Shaping an antibody against a gene transfer agent protein

The surface our antibody covers is mostly helical: a hydrophobic patch of leucine, valine and phenylalanine, with a glutamate beside it. It belongs to a gene transfer agent family protein from Alphaproteobacteria.

The target sequence: MTISTMQFFGDAERAFALPMQQLVELERKLGCGAGAILNRLVAHQYAIADLVETIRLGLIGGGTSPFEAEALVVAYAHDRPLAEILPVALAVLEARFFGTAAAQETPSDE

The starting antibody Fv: VH: QVQLVQSGAEVKKPGASVKVSCKAFGYTFTSSRIHWVRQAPGQGLEWVGWIFPYSGITNYAQKFQGRVTMTRDTSISTAYMELSRLRSDDTAVYYCARRAPGLFYLRIWGQGTMVTVSS VL: DIQMTQSPSSVSASVGDRVTIACRASESVGSFLNWYQQRPGKAPQLLIYAASKLASGVPSRFSGSGSGTDFTLTINSLQPEDFATYYCQQSFGPHYTFGGGTKLEIK

The two are predicted to dock like this:
Amino acid sequence: MTISTMQFFGDAERAFALPMQQLVELERKLGCGAGAILNRLVAHQYAIADLVETIRLGLIGGGTSPFEAEALVVAYAHDRPLAEILPVALAVLEARFFGTAAAQETPSDE
Amino acid sequence: QVQLVQSGAEVKKPGASVKVSCKAFGYTFTSSRIHWVRQAPGQGLEWVGWIFPYSGITNYAQKFQGRVTMTRDTSISTAYMELSRLRSDDTAVYYCARRAPGLFYLRIWGQGTMVTVSS
Amino acid sequence: DIQMTQSPSSVSASVGDRVTIACRASESVGSFLNWYQQRPGKAPQLLIYAASKLASGVPSRFSGSGSGTDFTLTINSLQPEDFATYYCQQSFGPHYTFGGGTKLEIK
């Protein structure tokens, strides 16, 4: 089980993850605990920073340099419909909380 | 191995309530929203709402607001949908379906529960 | 809620035919559009996700296309098992709304 998830963002599939360092920084930036952030995203009751910072720190935790992560967020999140970026932010947090859903998605049951 | 198993068929009179259960197997129950979708005989699929079992928060279609209550019991990996003040046009098969983390579709569906409302 | 409109409501076709089903959203859903197949008496089964990606185990004769508000499901060379009802469903918003369905019947 991994906390990394591949999500299409902007123009490409990109790796996202919130290892401990990025998760702690996210909590510090947003001023609240990760559980509260998850619930706000799930309930579609987020603040702007909930989406943008989750994506930015997710890119960094997934291996994108901080400079590239900021450039990507400026290009593909800052002035885009918030509904476009919510699914990405939600998937990033869910991967941290519950692991990668792809391993649990495949029903071979007949 | 991942599956959702629903409670059996129900026959109710108008004005009553019905509570349908959906038991999850083969995955971490708290990780996935459970969606409820109904289908009247010969009709299309109608989304009712979802519950997020981790925290218990819910979201309902406007049509059902005030009449539907979704709950869960994490100790037995079971989600519930209760519909009150039943009418004949609530006669339908009620499905539960899993929305897995990070995915944006409903892959795993319960077998459906027929609820018949007749006088 | 985002309204999903499917057309046609029914299609009569023969084995081997090519069938196209349309789905329109009342507002942009990006690529968050799924297609389900439902056989009589059975729960729906995921066919296409993210507008164009085939779910695991789905034959390549099925394809999806579109983005934003206009989407198409295409079935090439119909097989006997393809006679079912097909639904589009958006997963863009918090409410997962479905199209009205398209019943595909044998001619």

Antibody residues are marked HC for heavy chain or LC for light chain, and numbering is sequential along each chain. All structures and outcomes here are computed predictions, so real binding may differ. Each round is compared with the baseline, the best design so far.

What happens with HC Y54E, in CDR-H2? Predicted binding is much weaker. The tyrosine lies against target L38, F97 and F98, whereas the glutamate variant cannot be placed reliably. A negative charge probably suits that oily patch poorly.

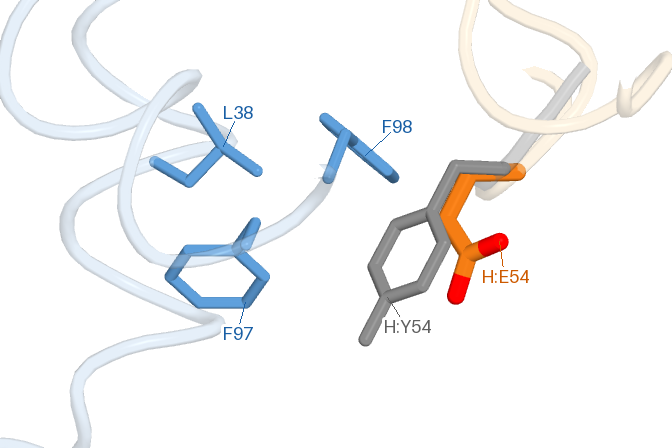
HC Y54E, with the old side chain in gray, the new in orange, and target L38, F97 and F98 in blue. Dashes in these pictures mark polar contacts in a single prediction; some don't hold up in repeat predictions, and the text doesn't count them.

How does HC R33W, in CDR-H1, fare? It outperforms the baseline in silico and is carried forward. The arginine only grazes target V42 and H44, while tryptophan rests against target V42 and L90 and hydrogen-bonds to E94. Its indole offers both a broad nonpolar face and an NH donor, which seems to match this mixed surface.

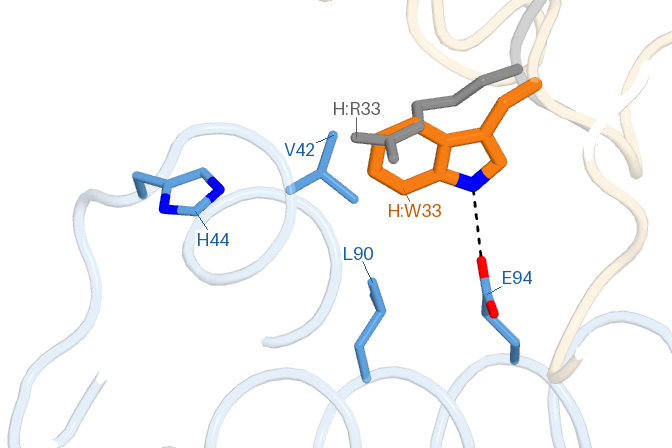
HC R33W with target V42, H44, L90 and E94.

What about HC P101I, in CDR-H3? The modelled interface deteriorates sharply. Proline sits against target E94 and F98, and with isoleucine no dependable binding mode emerges. Both are nonpolar, so the loop may need proline's compact shape or its restrained backbone.

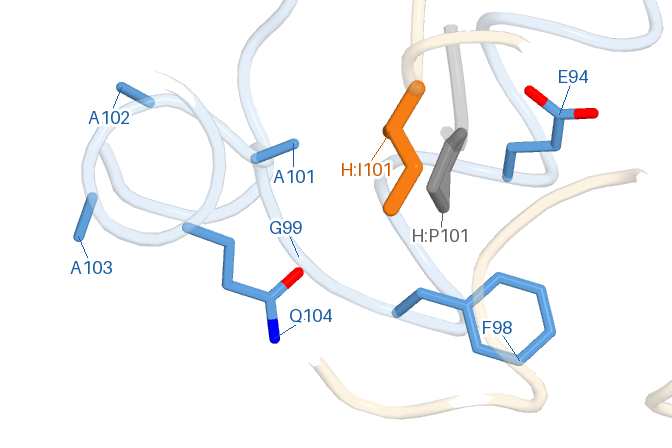
HC P101I with target residues including E94 and F98.

And introducing a proline into CDR-H2, with HC S55P? This is predicted to be severely damaging. The serine hydrogen-bonds to target N39, while the variant's position on the target is uncertain. Proline lacks the hydroxyl and may also distort the loop.

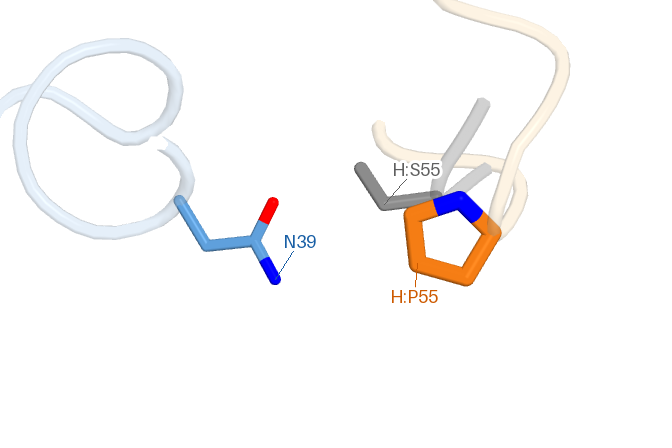
HC S55P, laid onto the earlier design's pose, with target N39.

What does LC P94N do in CDR-L3? It is predicted to be tolerated, with no clear gain, and the proline stays. Asparagine keeps the contact with target H44 and adds a hydrogen bond to it. That bond may merely repay the cost of taking polar groups out of water.

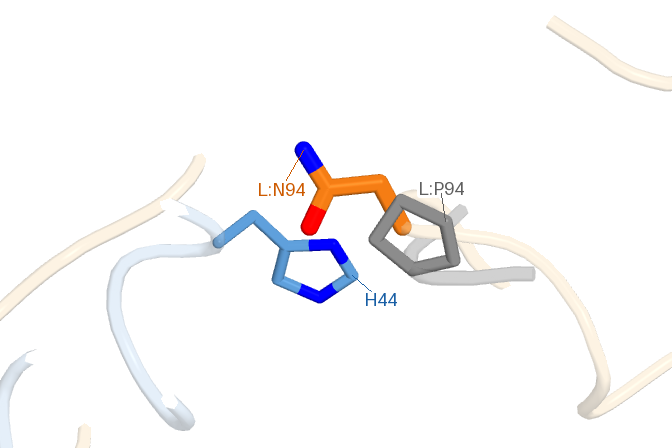
LC P94N with target H44.

Does HC R107I, in CDR-H3, change anything? It is about level by the score and is not kept. Arginine skims target E105, D109 and E110. Isoleucine settles against target E105, and HC Y105 gains a hydrogen bond to the backbone of target A103. Added contacts need not make a better design.

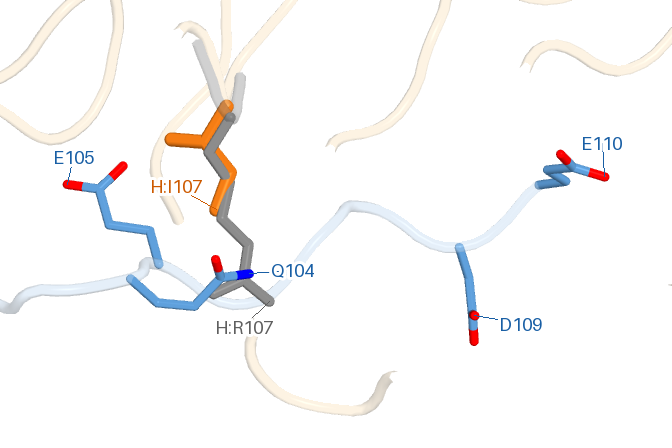
HC R107I with target Q104, E105, D109 and E110.

What follows from LC F32V, in CDR-L1? The variant underperforms badly in silico. Phenylalanine leans on target P87, but valine finds no lasting contact. HC W33 trades its hydrogen bond to target E94 for simple contact, and HC I57 leaves target V42 and A43, although HC F104 gains target L90. The ring may help position the whole antibody.

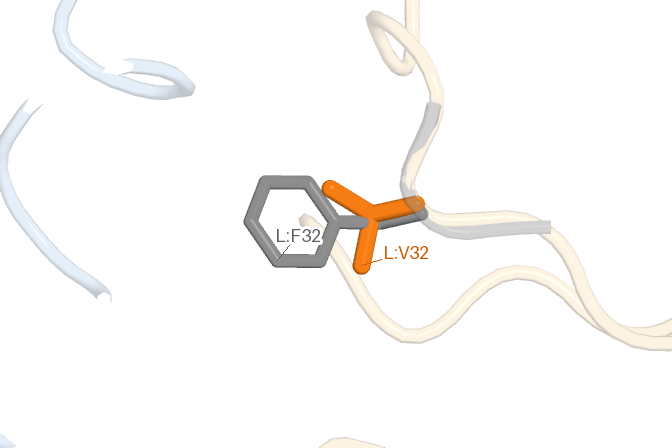
LC F32V, with the old binder laid onto the new pose and no target residue close enough to draw.

How does CDR-H3 respond to HC P101M? Predicted binding is far weaker. Proline's fit against target E94 and F98 gives way to an uncertain complex. Flexible methionine fares much like branched isoleucine, which again suggests that proline's geometry matters.

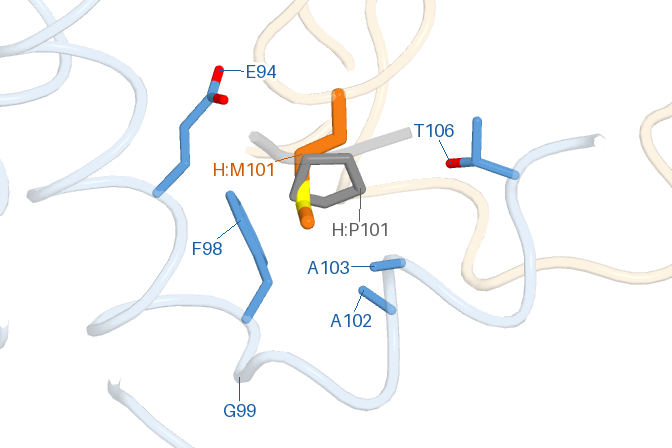
HC P101M with target residues including E94 and F98.

What would you expect of HC Y105N, in the same loop? It is greatly inferior by the score. The tyrosine only brushes target E105, yet the variant has no reliable placement. The contacts do not explain this; perhaps the ring supports the loop itself.

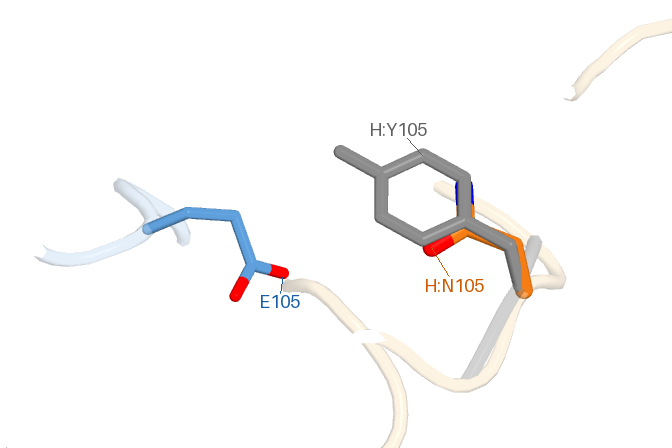
HC Y105N, laid onto the earlier design's pose, with target E105.

Where does HC T28I, in CDR-H1, take us? It is predicted to be advantageous and joins HC R33W in the baseline. Neither threonine nor isoleucine touches the target consistently in this round, so direct contacts leave the gain unexplained.

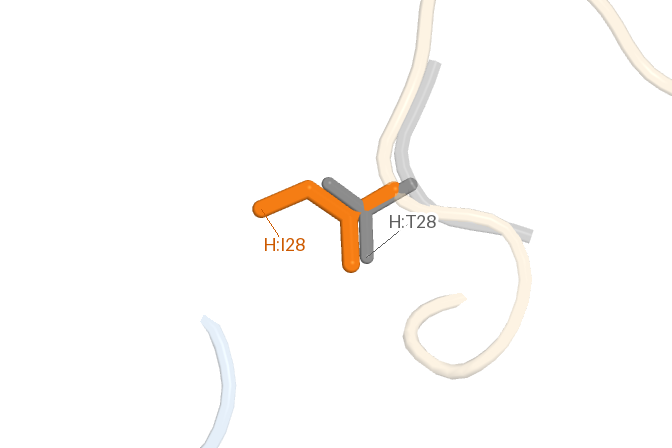
HC T28I, with no target residue close enough to draw.

What does an added hydroxyl do in CDR-H2, with HC F52Y? The modelled interface deteriorates. The ring keeps target L38 and V42 but loses F98, and HC R98, A100 and P101 lose contacts with target A102 and A103. A polar tip may sit awkwardly in this hydrophobic site.

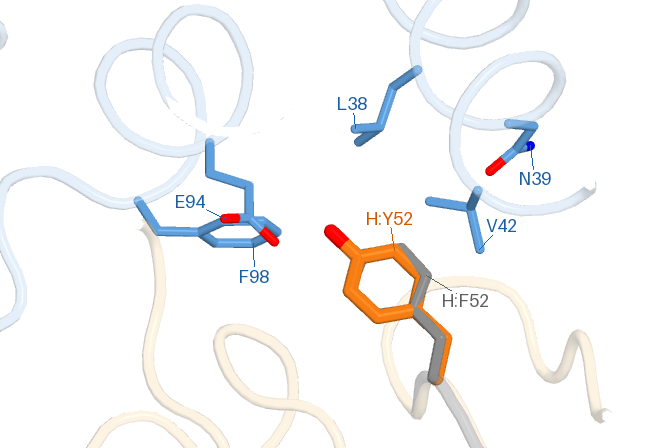
HC F52Y with target L38, N39, V42, E94 and F98.

Suppose we make HC Y54L, in that same loop? Predicted binding is much weaker. Leucine retains target F98 but lets go of L38 and F97, and CDR-H3 contacts with target A102 and A103 also disappear. Taken with the glutamate result, this suggests that the site needs an aromatic ring's reach as well as hydrophobicity.

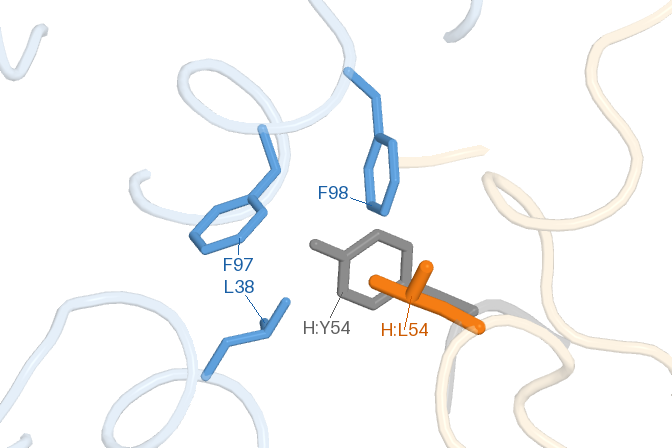
HC Y54L with target L38, F97 and F98.

What comes of pairing HC S31F in CDR-H1 with HC P101F in CDR-H3? The pair is far inferior by the score. In the baseline, both positions touch target F98, and the proline also meets target E94, A102 and A103. The variant yields no trustworthy arrangement. Crowding is plausible, though we cannot apportion the blame.

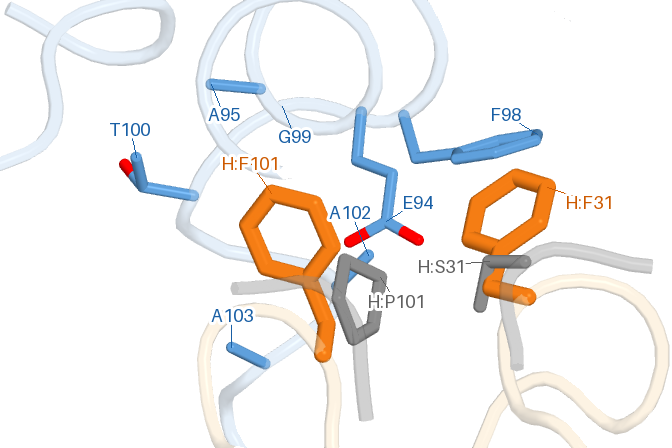
HC S31F and HC P101F with target residues including E94, F98, A102 and A103.

And HC F52W together with HC S55F, both in CDR-H2? This is predicted to be highly damaging. The original phenylalanine covers target L38, V42 and F98, and the serine bonds to target N39. With both enlarged, the docking becomes unreliable, perhaps for lack of room. Either substitution could be responsible.

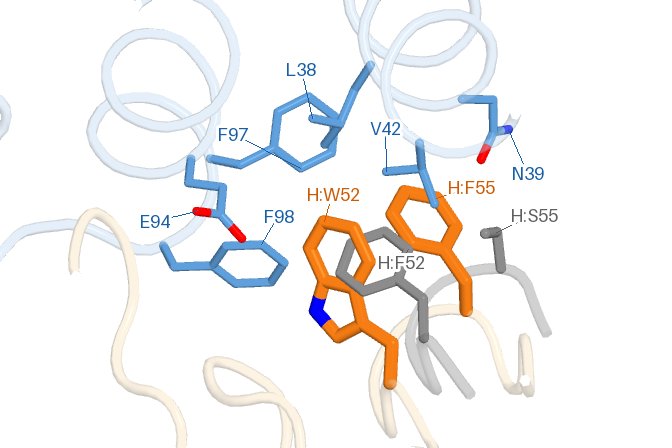
HC F52W and HC S55F with target residues including L38, N39, V42 and F98.

What does an extra methyl group do in CDR-H1, with HC S31T? It underperforms in silico. Threonine still meets target F98, but HC R98, A100 and P101 lose contacts with target A102 and A103. The branched side chain may subtly shift the fit.

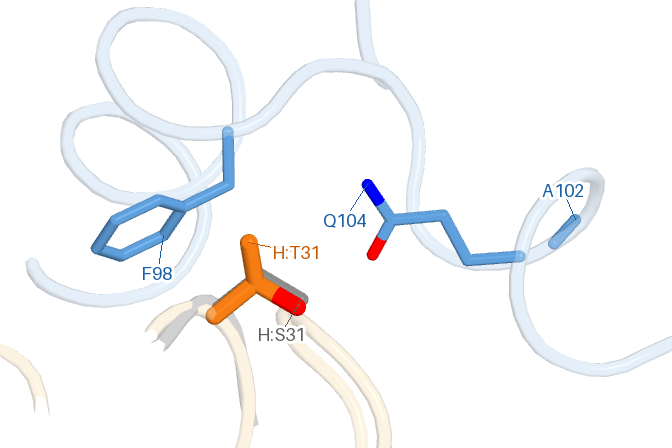
HC S31T with target F98, A102 and Q104.

How do LC G30L and LC F32Y fare together in CDR-L1? The modelled interface improves, and both enter the baseline. Leucine reaches target E84, where glycine had no stable contact, and tyrosine keeps a ring against target P87. The added surface may help, but neither substitution is tested alone. The CDR-H3 contacts with target A102 and A103 vanish here too, so their loss alone probably does not explain the earlier setbacks.

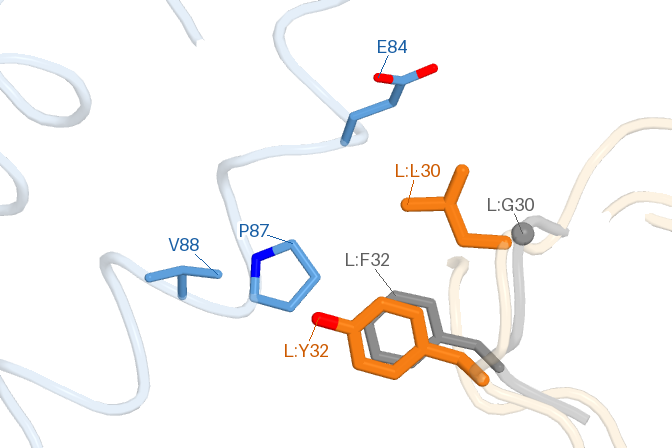
LC G30L and LC F32Y with target E84, P87 and V88.

The best design overall carries HC T28I, HC R33W, LC G30L and LC F32Y. It is far superior to the start by the score, and its interface is confidently predicted. In this complex, HC I28 does touch target Q104.

The final sequence: VH: QVQLVQSGAEVKKPGASVKVSCKAFGYIFTSSWIHWVRQAPGQGLEWVGWIFPYSGITNYAQKFQGRVTMTRDTSISTAYMELSRLRSDDTAVYYCARRAPGLFYLRIWGQGTMVTVSS VL: DIQMTQSPSSVSASVGDRVTIACRASESVLSYLNWYQQRPGKAPQLLIYAASKLASGVPSRFSGSGSGTDFTLTINSLQPEDFATYYCQQSFGPHYTFGGGTKLEIK

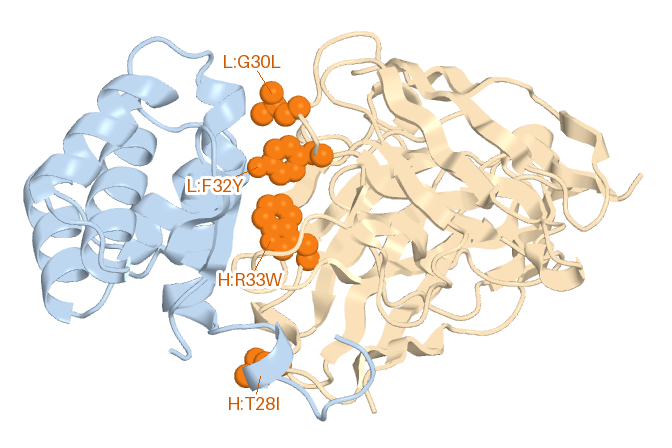
The whole final complex, with the target in pale blue, the binder in pale orange and side chains that differ from the start as orange spheres.

So what does this target want from a binder? The predictions favor aromatic cover for target L38, V42, F97 and F98, supplied by phenylalanine at HC 52 and tyrosine at HC 54. They favor tryptophan at HC 33, linking that patch to target E94, which also pairs with HC R99 and the backbone of HC G102. Nearby, they prefer compact residues: serine at HC 31 and HC 55, and proline at HC 101. On the light chain, they favor an aromatic ring at LC 32 against target P87, with the best result from tyrosine there alongside leucine at LC 30. Isoleucine at HC 28 and tyrosine at HC 105 are preferred for less evident reasons.

The predictions argue against putting charge or extra polarity into the hydrophobic patch, trading these rings for smaller side chains, enlarging the compact positions, or judging a substitution by its new contacts alone.